How can one binder satisfy a surface where greasy side chains lie among charges of both signs? This site on a eukaryotic serine/threonine-protein phosphatase offers tryptophan, tyrosine and isoleucine alongside arginines and an acidic loop. The binder is a nanobody, and numbering is sequential along each chain. All structures and outcomes here are computational predictions, not experimental measurements.

Target: MAPLDLDKYVEIARLCKYLPENDLKRLCDYVCDLLLEESNVQPVSTPVTVCGDIHGQFYDLCELFRTGGQVPDTNYIFMGDFVDRGYYSLETFTYLLALKAKWPDRITLLRGNHESRQITQVYGFYDECQTKYGNANAWRYCTKVFDMLTVAALIDEQILCVHGGLSPDIKTLDQIRTIERNQEIPHKGAFCDLVWSDPEDVDTWAISPRGAGWLFGAKVTNEVKLRTKFALALFCLDSHFPSLAVAGLISIQNII

Starting nanobody: EVQLVESGGGTVQPGGSLRLSCEVSGTDFHMNSHGWDRQAPGKQRELVATIFIFGDTEYADSVKGRFAISRDKDKNTVYLEMNNLKPEDTAVYYCDVNDRDRRSLRFKKSWGQGTQVTVSS

Structure prediction before any mutation:
Amino acid sequence: MAPLDLDKYVEIARLCKYLPENDLKRLCDYVCDLLLEESNVQPVSTPVTVCGDIHGQFYDLCELFRTGGQVPDTNYIFMGDFVDRGYYSLETFTYLLALKAKWPDRITLLRGNHESRQITQVYGFYDECQTKYGNANAWRYCTKVFDMLTVAALIDEQILCVHGGLSPDIKTLDQIRTIERNQEIPHKGAFCDLVWSDPEDVDTWAISPRGAGWLFGAKVTNEVKLRTKFALALFCLDSHFPSLAVAGLISIQNII
Amino acid sequence: EVQLVESGGGTVQPGGSLRLSCEVSGTDFHMNSHGWDRQAPGKQRELVATIFIFGDTEYADSVKGRFAISRDKDKNTVYLEMNNLKPEDTAVYYCDVNDRDRRSLRFKKSWGQGTQVTVSS
């Protein structure tokens, strides 16, 4: 069995092309092995650029790289929501996987609420895989990768990045580290909260109108900062349809 | 713009049944909770039923066991099946969605124009 040609995979993906099914499976399996070595709270050093939702907007991702720099020249954190809604979720995710495989130390991929079986069956990624490959195998390979994606990143031990927000069940980073992430996102509990919670103008906590996660206010954010001595950086997810404007891009050069 | 269009109201005898429908547009249907409220003459609007994003449901105590909320994700439609109707169920019924507003990043509930349900002998 020939070794993976990661240079080839990056070049194919850069052209907005999806891989042959077996090559996608091999790439997904390889990235799962890499992600197995990553923590639930992945340490990342500055300088780093933090990127929000992409939702299958492949050419917006390309423009993001033109503006922010190419991997590996720029170190990136992607905050989840790679798939669904857009026309090129498969090509977008494949490109990010190929980049992760080739430069694992220069790209960190966090799990969003869209990296799940239930959501992708409704918002397009499942159907896209069915259309492009004629079966659901590609979707199954990708959902195994979703289960291995990192939950949070910690920049210079000072800034916590999570897709959704906080949980009343999480008081310390160690409680995040003990989550079993290799599963479909649960419908309740700490893991669910980290990808589904929303910031809101409330005192502390409120039940989320979604029925998943919590609403959390400034008192909670400040208490976490005082208790853990780190800042909280949240990219609020785009909860709706993507716009032509690229998802938010924040370059963090140095903390202190 | 969020739009909600209710249908299926009418007059029915006590013990009867009705099925309300609500077509929802202008919002991300599956990422929102949906519900039904009602307002009887001279009373405040009350929440009757809610269906959450993962399919869990909640009901007001006055309608538990008699009403059932459901949805059809392919038609972006929310339903309220009302059984064993009583005169106190007489009200205007409003479909609601609790949607996260893009600009303020706050949840905002929106309602339709309502459909009249009358339970009379």
């Amino acid at each position: 069995m020939a070794p993976l040609d990661l240079d080839k995979y990056v070049e194919i993906a850069r052209l907005c092309k999806y891989l042959p099914e077996n090559d996608l499976k091999r790439l997904c399996d390889y990235v799962c092995d890499l992600l197995l070595e990553e923590s639930n709270v992945q340490p990342v050093s500055t300088p780093v650029t933090v990127c929000g939702d992409i939702h299958g907007q492949f050419y917006d991702l390309c423009e993001l790289f033109r503006t922010g720099g190419q991997v590996p020249d720029t170190n990136y954190i992607f905050m989840g929501d790679f798939v669904d809604r857009g026309y090129y979720s498969l090509e977008t995710f494949t490109y990010l996987l190929a980049l992760k495989a080739k430069w694992p130390d220069r790209i960190t991929l966090l799990r969003g609420n869209h990296e799940s079986r239930q959501i992708t069956q409704v918002y397009g990624f499942y159907d896209e895989c069915q259309t492009k490959y004629g079966n659901a195998n590609a979707w199954r390979y990708c959902t195994k990768v979703f289960d291995m994606l990192t939950v949070a990143a910690l920049i210079d031990e000072q800034i916590l990045c999570v897709h959704g927000g906080l949980s009343p069940d999480i008081k310390t980073l160690d409680q995040i580290r003990t989550i079993e992430r290799n599963q479909e996102i649960p419908h309740k509990g700490a893991f669910c909260d980290l990808v589904w919670s929303d910031p809101e103008d409330v005192d502390t906590w409120a039940i989320s109108p979604r029925g998943a996660g919590w609403l959390f206010g400034a008192k909670v954010t400040n208490e976490v900062k005082l208790r853990t001595k780190f800042a909280l950086a949240l990219f609020c997810l785009d909860s709706h349809f993507p716009s032509l404007a690229v998802a938010g891009l924040i370059s963090i050069q140095n903390i202190i | 713009e969020v739009q909600l269009v209710e249908s299926g109201g009418g007059t029915v005898q006590p013990g009867g049944s009705l099925r309300l429908s609500c077509e929802v547009s202008g919002t991300d249907f599956h990422m929102n909770s949906h519900g039904w409220d009602r307002q009887a003459p001279g009373k405040q609007r009350e929440l009757v039923a809610t269906i959450f994003i993962f399919g869990d449901t909640e009901y007001a105590d006055s309608v538990k066991g008699r009403f059932a909320i459901s949805r059809d994700k392919d038609k972006n439609t929310v339903y309220l099946e009302m059984n064993n109707l009583k005169p106190e169920d007489t009200a205007v019924y409003y479909c609601d969605v609790n949607d996260r507003d893009r600009r303020s990043l706050r949840f905002k509930k929106s309602w339709g124009q309502g459909t009249q349900v009358t339970v009379s002998s």

Each design changes the parent, the best sequence so far. Changed residues are the nanobody's, and the partners they touch are the target's.

Q: Phe29 in CDR1 grazes Tyr123, and Phe52 in CDR2 rests on Arg210 and Gly211. What does F29V+F52L do?

A: It scores about level with the parent, which stays. Val29 still grazes Tyr123, while Leu52 keeps only Gly211. The nanobody's Lys73 gains contact with Val122 and Tyr123, and its Asp28 loses a hydrogen bond to Tyr123. Neither ring seems essential.

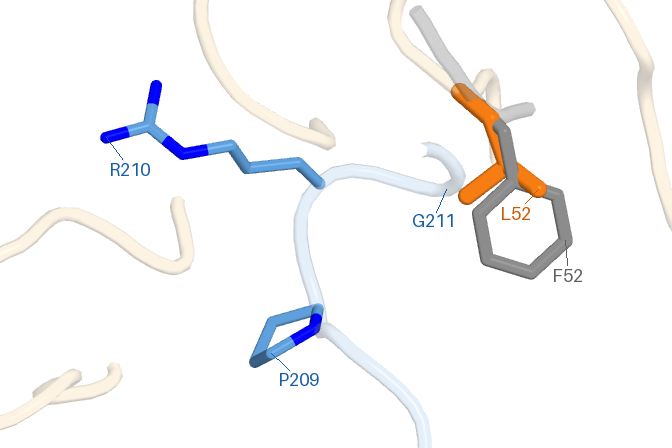
F52L near Pro209, Arg210 and Gly211, with the old side chain gray, the new one orange and target residues blue. In every panel, a dashed line is a polar contact in that particular model; the text goes by what most predictions agree on, which may be fewer bonds.

Q: Met31 in CDR1 lies against His114, Ile119, Tyr123 and Trp196. Arg106 in CDR3 touches Glu200 and forms a salt bridge with Asp201. How does M31V+R106Y fare?

A: It is predicted to bind more weakly. Val31 loses His114, Ile119 and a backbone hydrogen bond to Tyr123, probably because it is shorter. Tyr106 touches both acids but cannot form a salt bridge. Either change could be responsible.

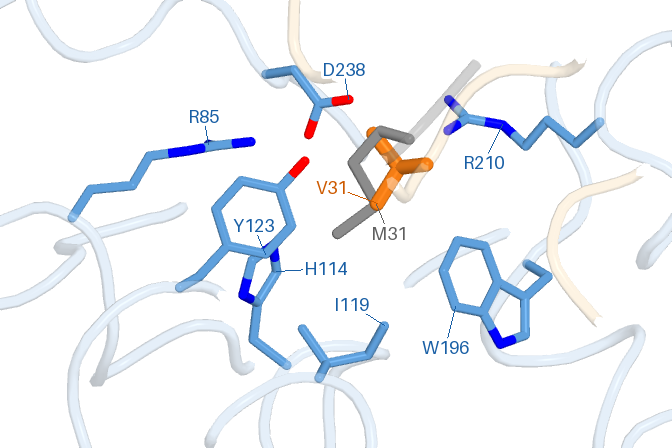
M31V among His114, Ile119, Tyr123 and Trp196.

Q: Phe54 in CDR2 sits against Gln118, His187, Trp196 and Ala212, while Phe107 in CDR3 covers Asp198, Pro209, Arg210 and Leu215. What follows from F54L+F107H?

A: The modelled interaction gets weaker. Leu54 reaches Ile119 and hydrogen-bonds to Gln118 through its backbone, but gives up Ala212. His107 hydrogen-bonds to Asp198 and loses Leu215. The new polar contacts apparently do not repay the lost packing.

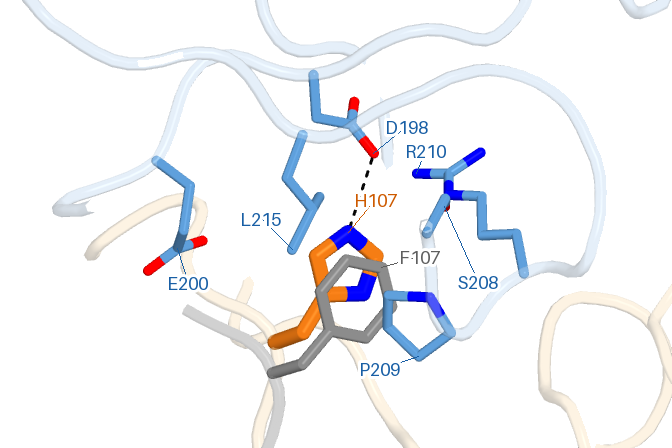
F107H beside Asp198, Pro209, Arg210 and Leu215.

Q: Arg106 pairs with Asp201, and Phe107 covers Pro209 and Leu215. What about R106G+F107M?

A: The predicted loss is large. The binder cannot be placed reliably, so new contacts are unknown. Glycine may loosen CDR3 just as methionine removes its flat packing surface.

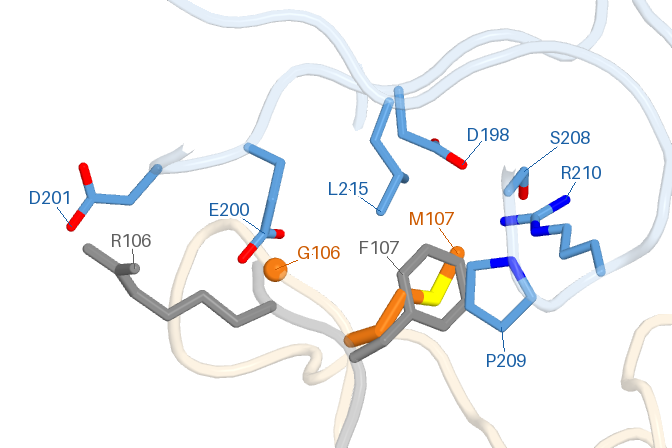
R106G+F107M near Glu200, Asp201, Pro209 and Leu215.

Q: Asp28 in CDR1 forms a salt bridge with Arg85, hydrogen-bonds to Tyr123 and touches His240. Phe107 lies on Pro209 and Leu215. Where does D28L+F107N land?

A: It scores far below the parent, with no trustworthy binding geometry. Leucine cannot pair with Arg85 and asparagine offers little nonpolar surface, so both loops may lose their grip.

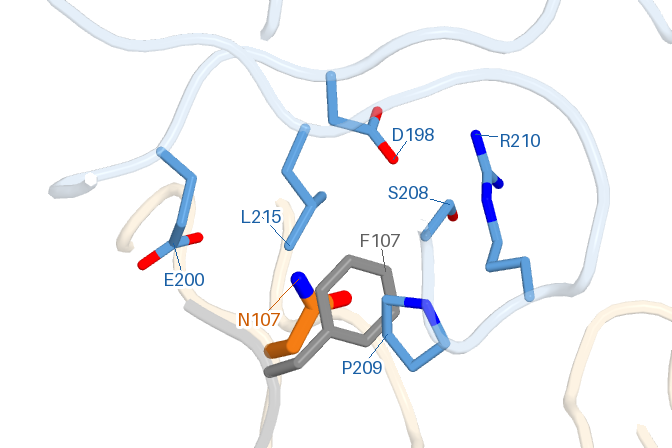
F107N near Asp198, Pro209, Arg210 and Leu215.

Q: Phe54 rests on Trp196. Arg100 in CDR3 forms salt bridges with Asp198 and Glu200 and hydrogen-bonds to the Pro199 backbone, despite the like charge of Arg210 nearby. What does F54Y+R100I bring?

A: The result is a predicted loss. Tyr54 keeps the ring's partners and adds a hydrogen bond to Trp196, but Ile100 only brushes Asp198 and Arg210. Losing the charge pairs is a plausible cause, though the tyrosine may contribute.

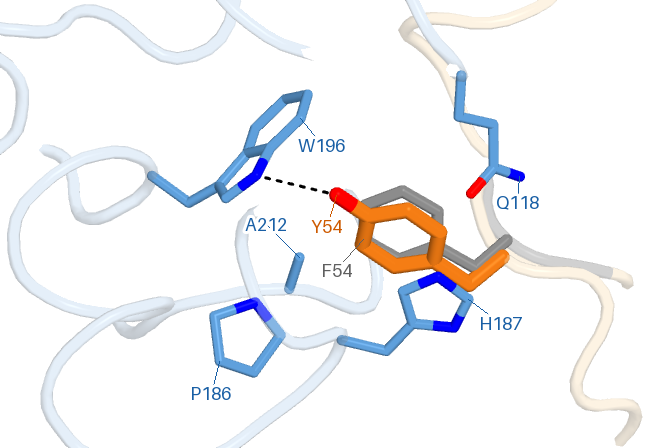
F54Y beside Gln118, His187, Trp196 and Ala212.

Q: Phe52 contacts Arg210 and Gly211, and Phe54 the Trp196 patch. How does F52R+F54Y compare?

A: Binding is predicted to weaken. Both new residues keep the old partners, and Tyr54 again hydrogen-bonds to Trp196, while the binder's Asp28 loses its bond to Tyr123. Arg52 may be repelled by Arg210, but Tyr54, shared with the previous design, could also be the cause.

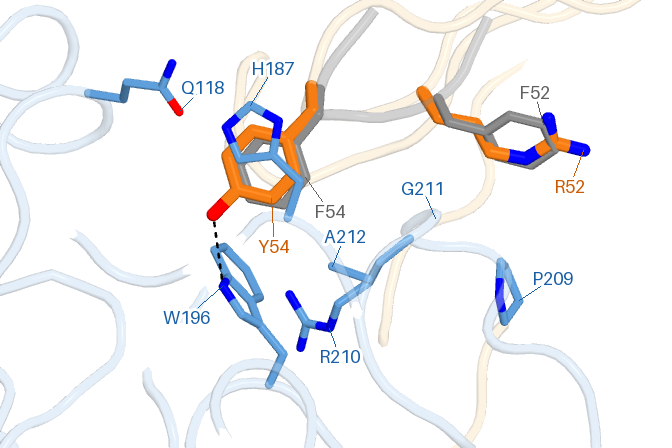
F52R+F54Y near Trp196, Arg210, Gly211 and Ala212.

Q: Phe52 leans on Arg210, and Arg100 engages Asp198 and Glu200. What happens with F52G+R100G?

A: The modelled interaction gets much weaker, and the binder's position is uncertain. Removing both side chains sacrifices packing and charge pairing, and probably makes the loops floppier.

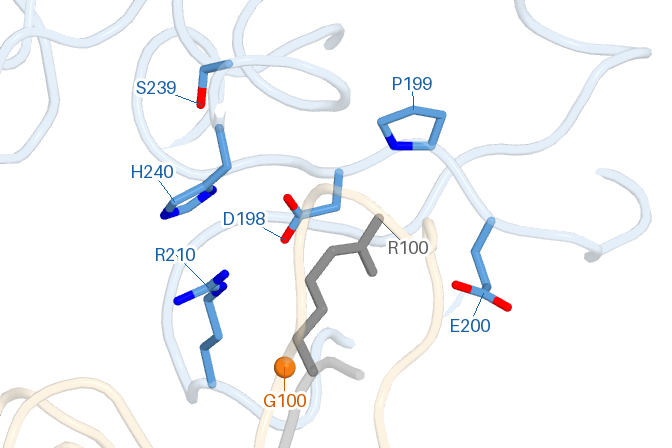
R100G near Asp198, Pro199, Glu200 and Arg210.

Q: Asp28 pairs with Arg85, and Phe107 spans Asp198, Pro209, Arg210 and Leu215. What is the effect of D28I+F107Y?

A: This design scores below the parent. Ile28 touches Arg85 and Tyr123 without the salt bridge or hydrogen bond. Tyr107 keeps most of the packing and hydrogen-bonds to Asp198 and Arg210, while the binder's Met31 loses its backbone bond to Arg210. The missing acid is a likely cause, though it is not tested alone.

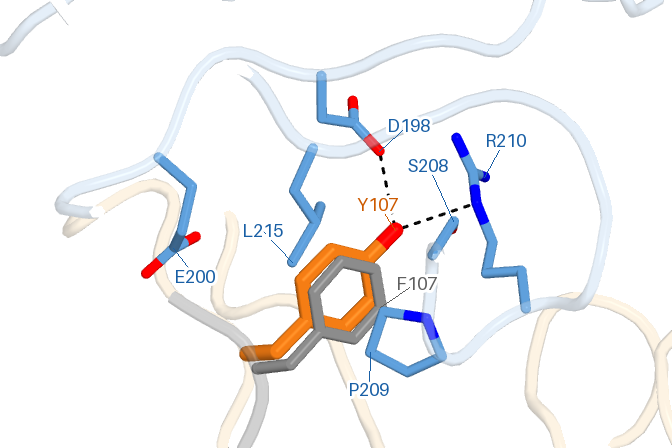
F107Y among Asp198, Pro209, Arg210 and Leu215.

Q: His30 in CDR1 lies on Val122 and Tyr123, with a backbone hydrogen bond to the latter. Arg102 in CDR3 touches Phe241. How does H30F+R102Y do?

A: It is predicted to bind more tightly and becomes the parent. Phe30 keeps the histidine's contacts, and Tyr102 settles against His240. A less polar ring may suit Val122 and Tyr123, and dropping a positive charge may help near the target's arginines. The credit cannot be divided.

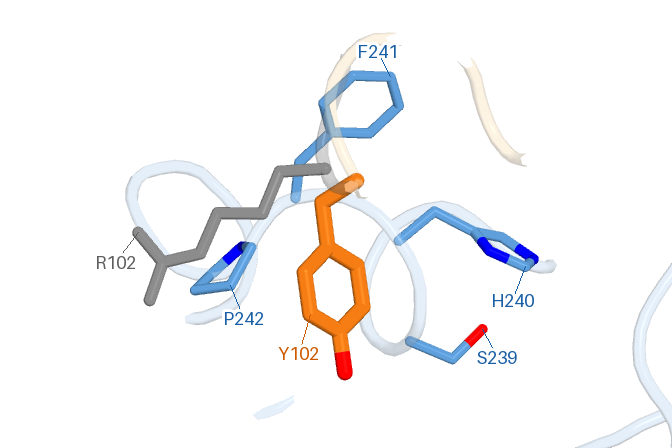
R102Y beside Ser239, His240 and Phe241.

Q: Met31 reaches His114, Ile119, Tyr123 and Trp196, and Phe54 also meets Trp196. What comes of M31H+F54N?

A: It scores far below the new parent, and no dependable placement emerges. Both replacements are more polar, which probably suits the hydrophobic surface around Trp196 poorly.

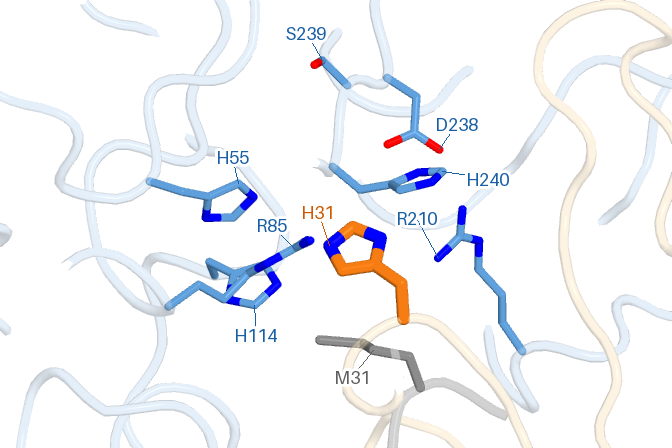
M31H near Arg85, His114, Arg210 and Asp238.

Q: Arg106 lies by Glu200 and Asp201, and Phe107 on Pro209 and Leu215. And R106T+F107P?

A: Much weaker binding is predicted, with the complex too uncertain to read contacts from. Proline removes the aromatic ring and constrains the backbone, which could reshape CDR3.

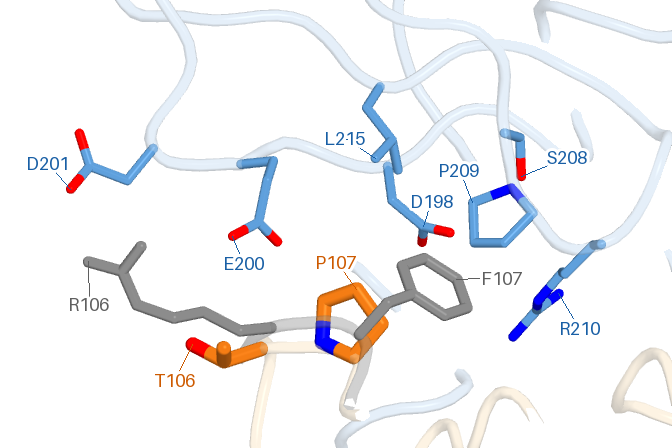
R106T+F107P near Glu200, Asp201, Pro209 and Leu215.

Q: Phe54 contacts Gln118, His187, Trp196 and Ala212, whereas Leu105 in CDR3 only skims Pro199 and Glu200. What does F54D+L105F do?

A: It brings a large predicted loss. Asp54 leaves Trp196 and Ala212 and merely grazes Gln118, His187 and Gly211, while Phe105 stays peripheral. A small charged group in place of the ring is the likelier cause.

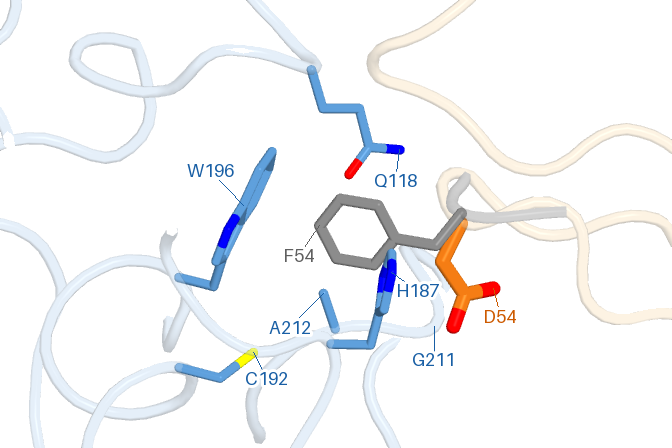
F54D near Gln118, His187, Trp196 and Gly211.

Q: Ile53 in CDR2 touches Trp196, Arg210 and Ala212, and shares a backbone hydrogen bond with Arg210. Ser104 in CDR3 has no lasting partner. How does I53L+S104R fare?

A: The modelled interaction gets stronger, and this design is carried forward. Leu53 keeps Trp196, Arg210 and the backbone bond but loses Ala212. Arg104 finds no stable partner, and the binder's Arg106 loses its salt bridge with Asp201. The contacts do not explain the gain.

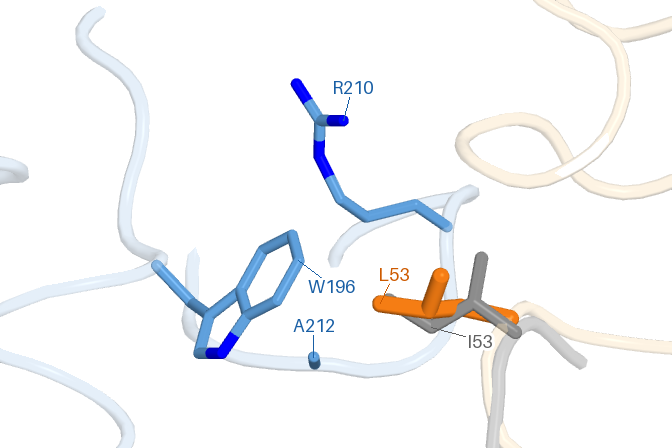
I53L beside Trp196, Arg210 and Ala212.

The best design overall carries H30F+I53L+R102Y+S104R. It scores far above the start, and its predicted interface is moderately confident. In that model, Tyr102 also hydrogen-bonds to the target's Arg210 and Asp238.

Final nanobody: EVQLVESGGGTVQPGGSLRLSCEVSGTDFFMNSHGWDRQAPGKQRELVATIFLFGDTEYADSVKGRFAISRDKDKNTVYLEMNNLKPEDTAVYYCDVNDRDYRRLRFKKSWGQGTQVTVSS

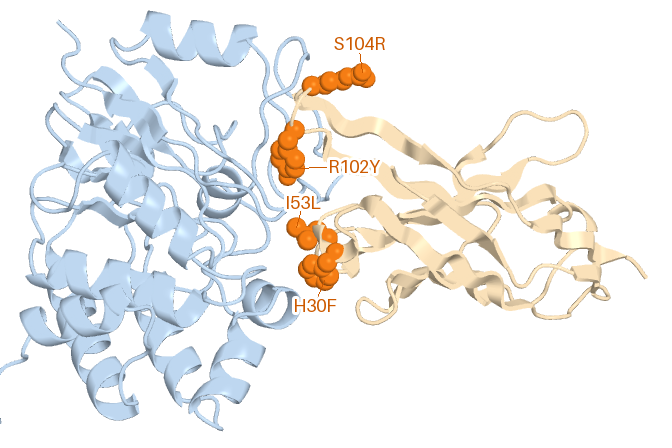
The final complex, with the target pale blue, the binder pale orange and side chains that differ from the start as orange spheres.

What does this target want? Since changes come in pairs, single-position lessons remain inferences. The predictions favor hydrophobic coverage of the target's Ile119, Val122, Tyr123 and Trp196 by the binder's Phe30, long Met31, Leu53 and Phe54. They also favor Phe107 over the target's Pro209 and Leu215. Every design replacing Phe54 or Phe107 scores lower, even with added hydrogen bonds.

Around that packing, the predictions favor matched charges: an acid at 28 for the target's Arg85, and arginine at 100 for its Asp198 and Glu200. Tyrosine appears to suit 102, and leucine seems tolerated at 52. The salt bridge from 106 looks dispensable. The predictions argue against small or polar residues at 31, 54 and 107, and against stripping the charge from 28 or 100.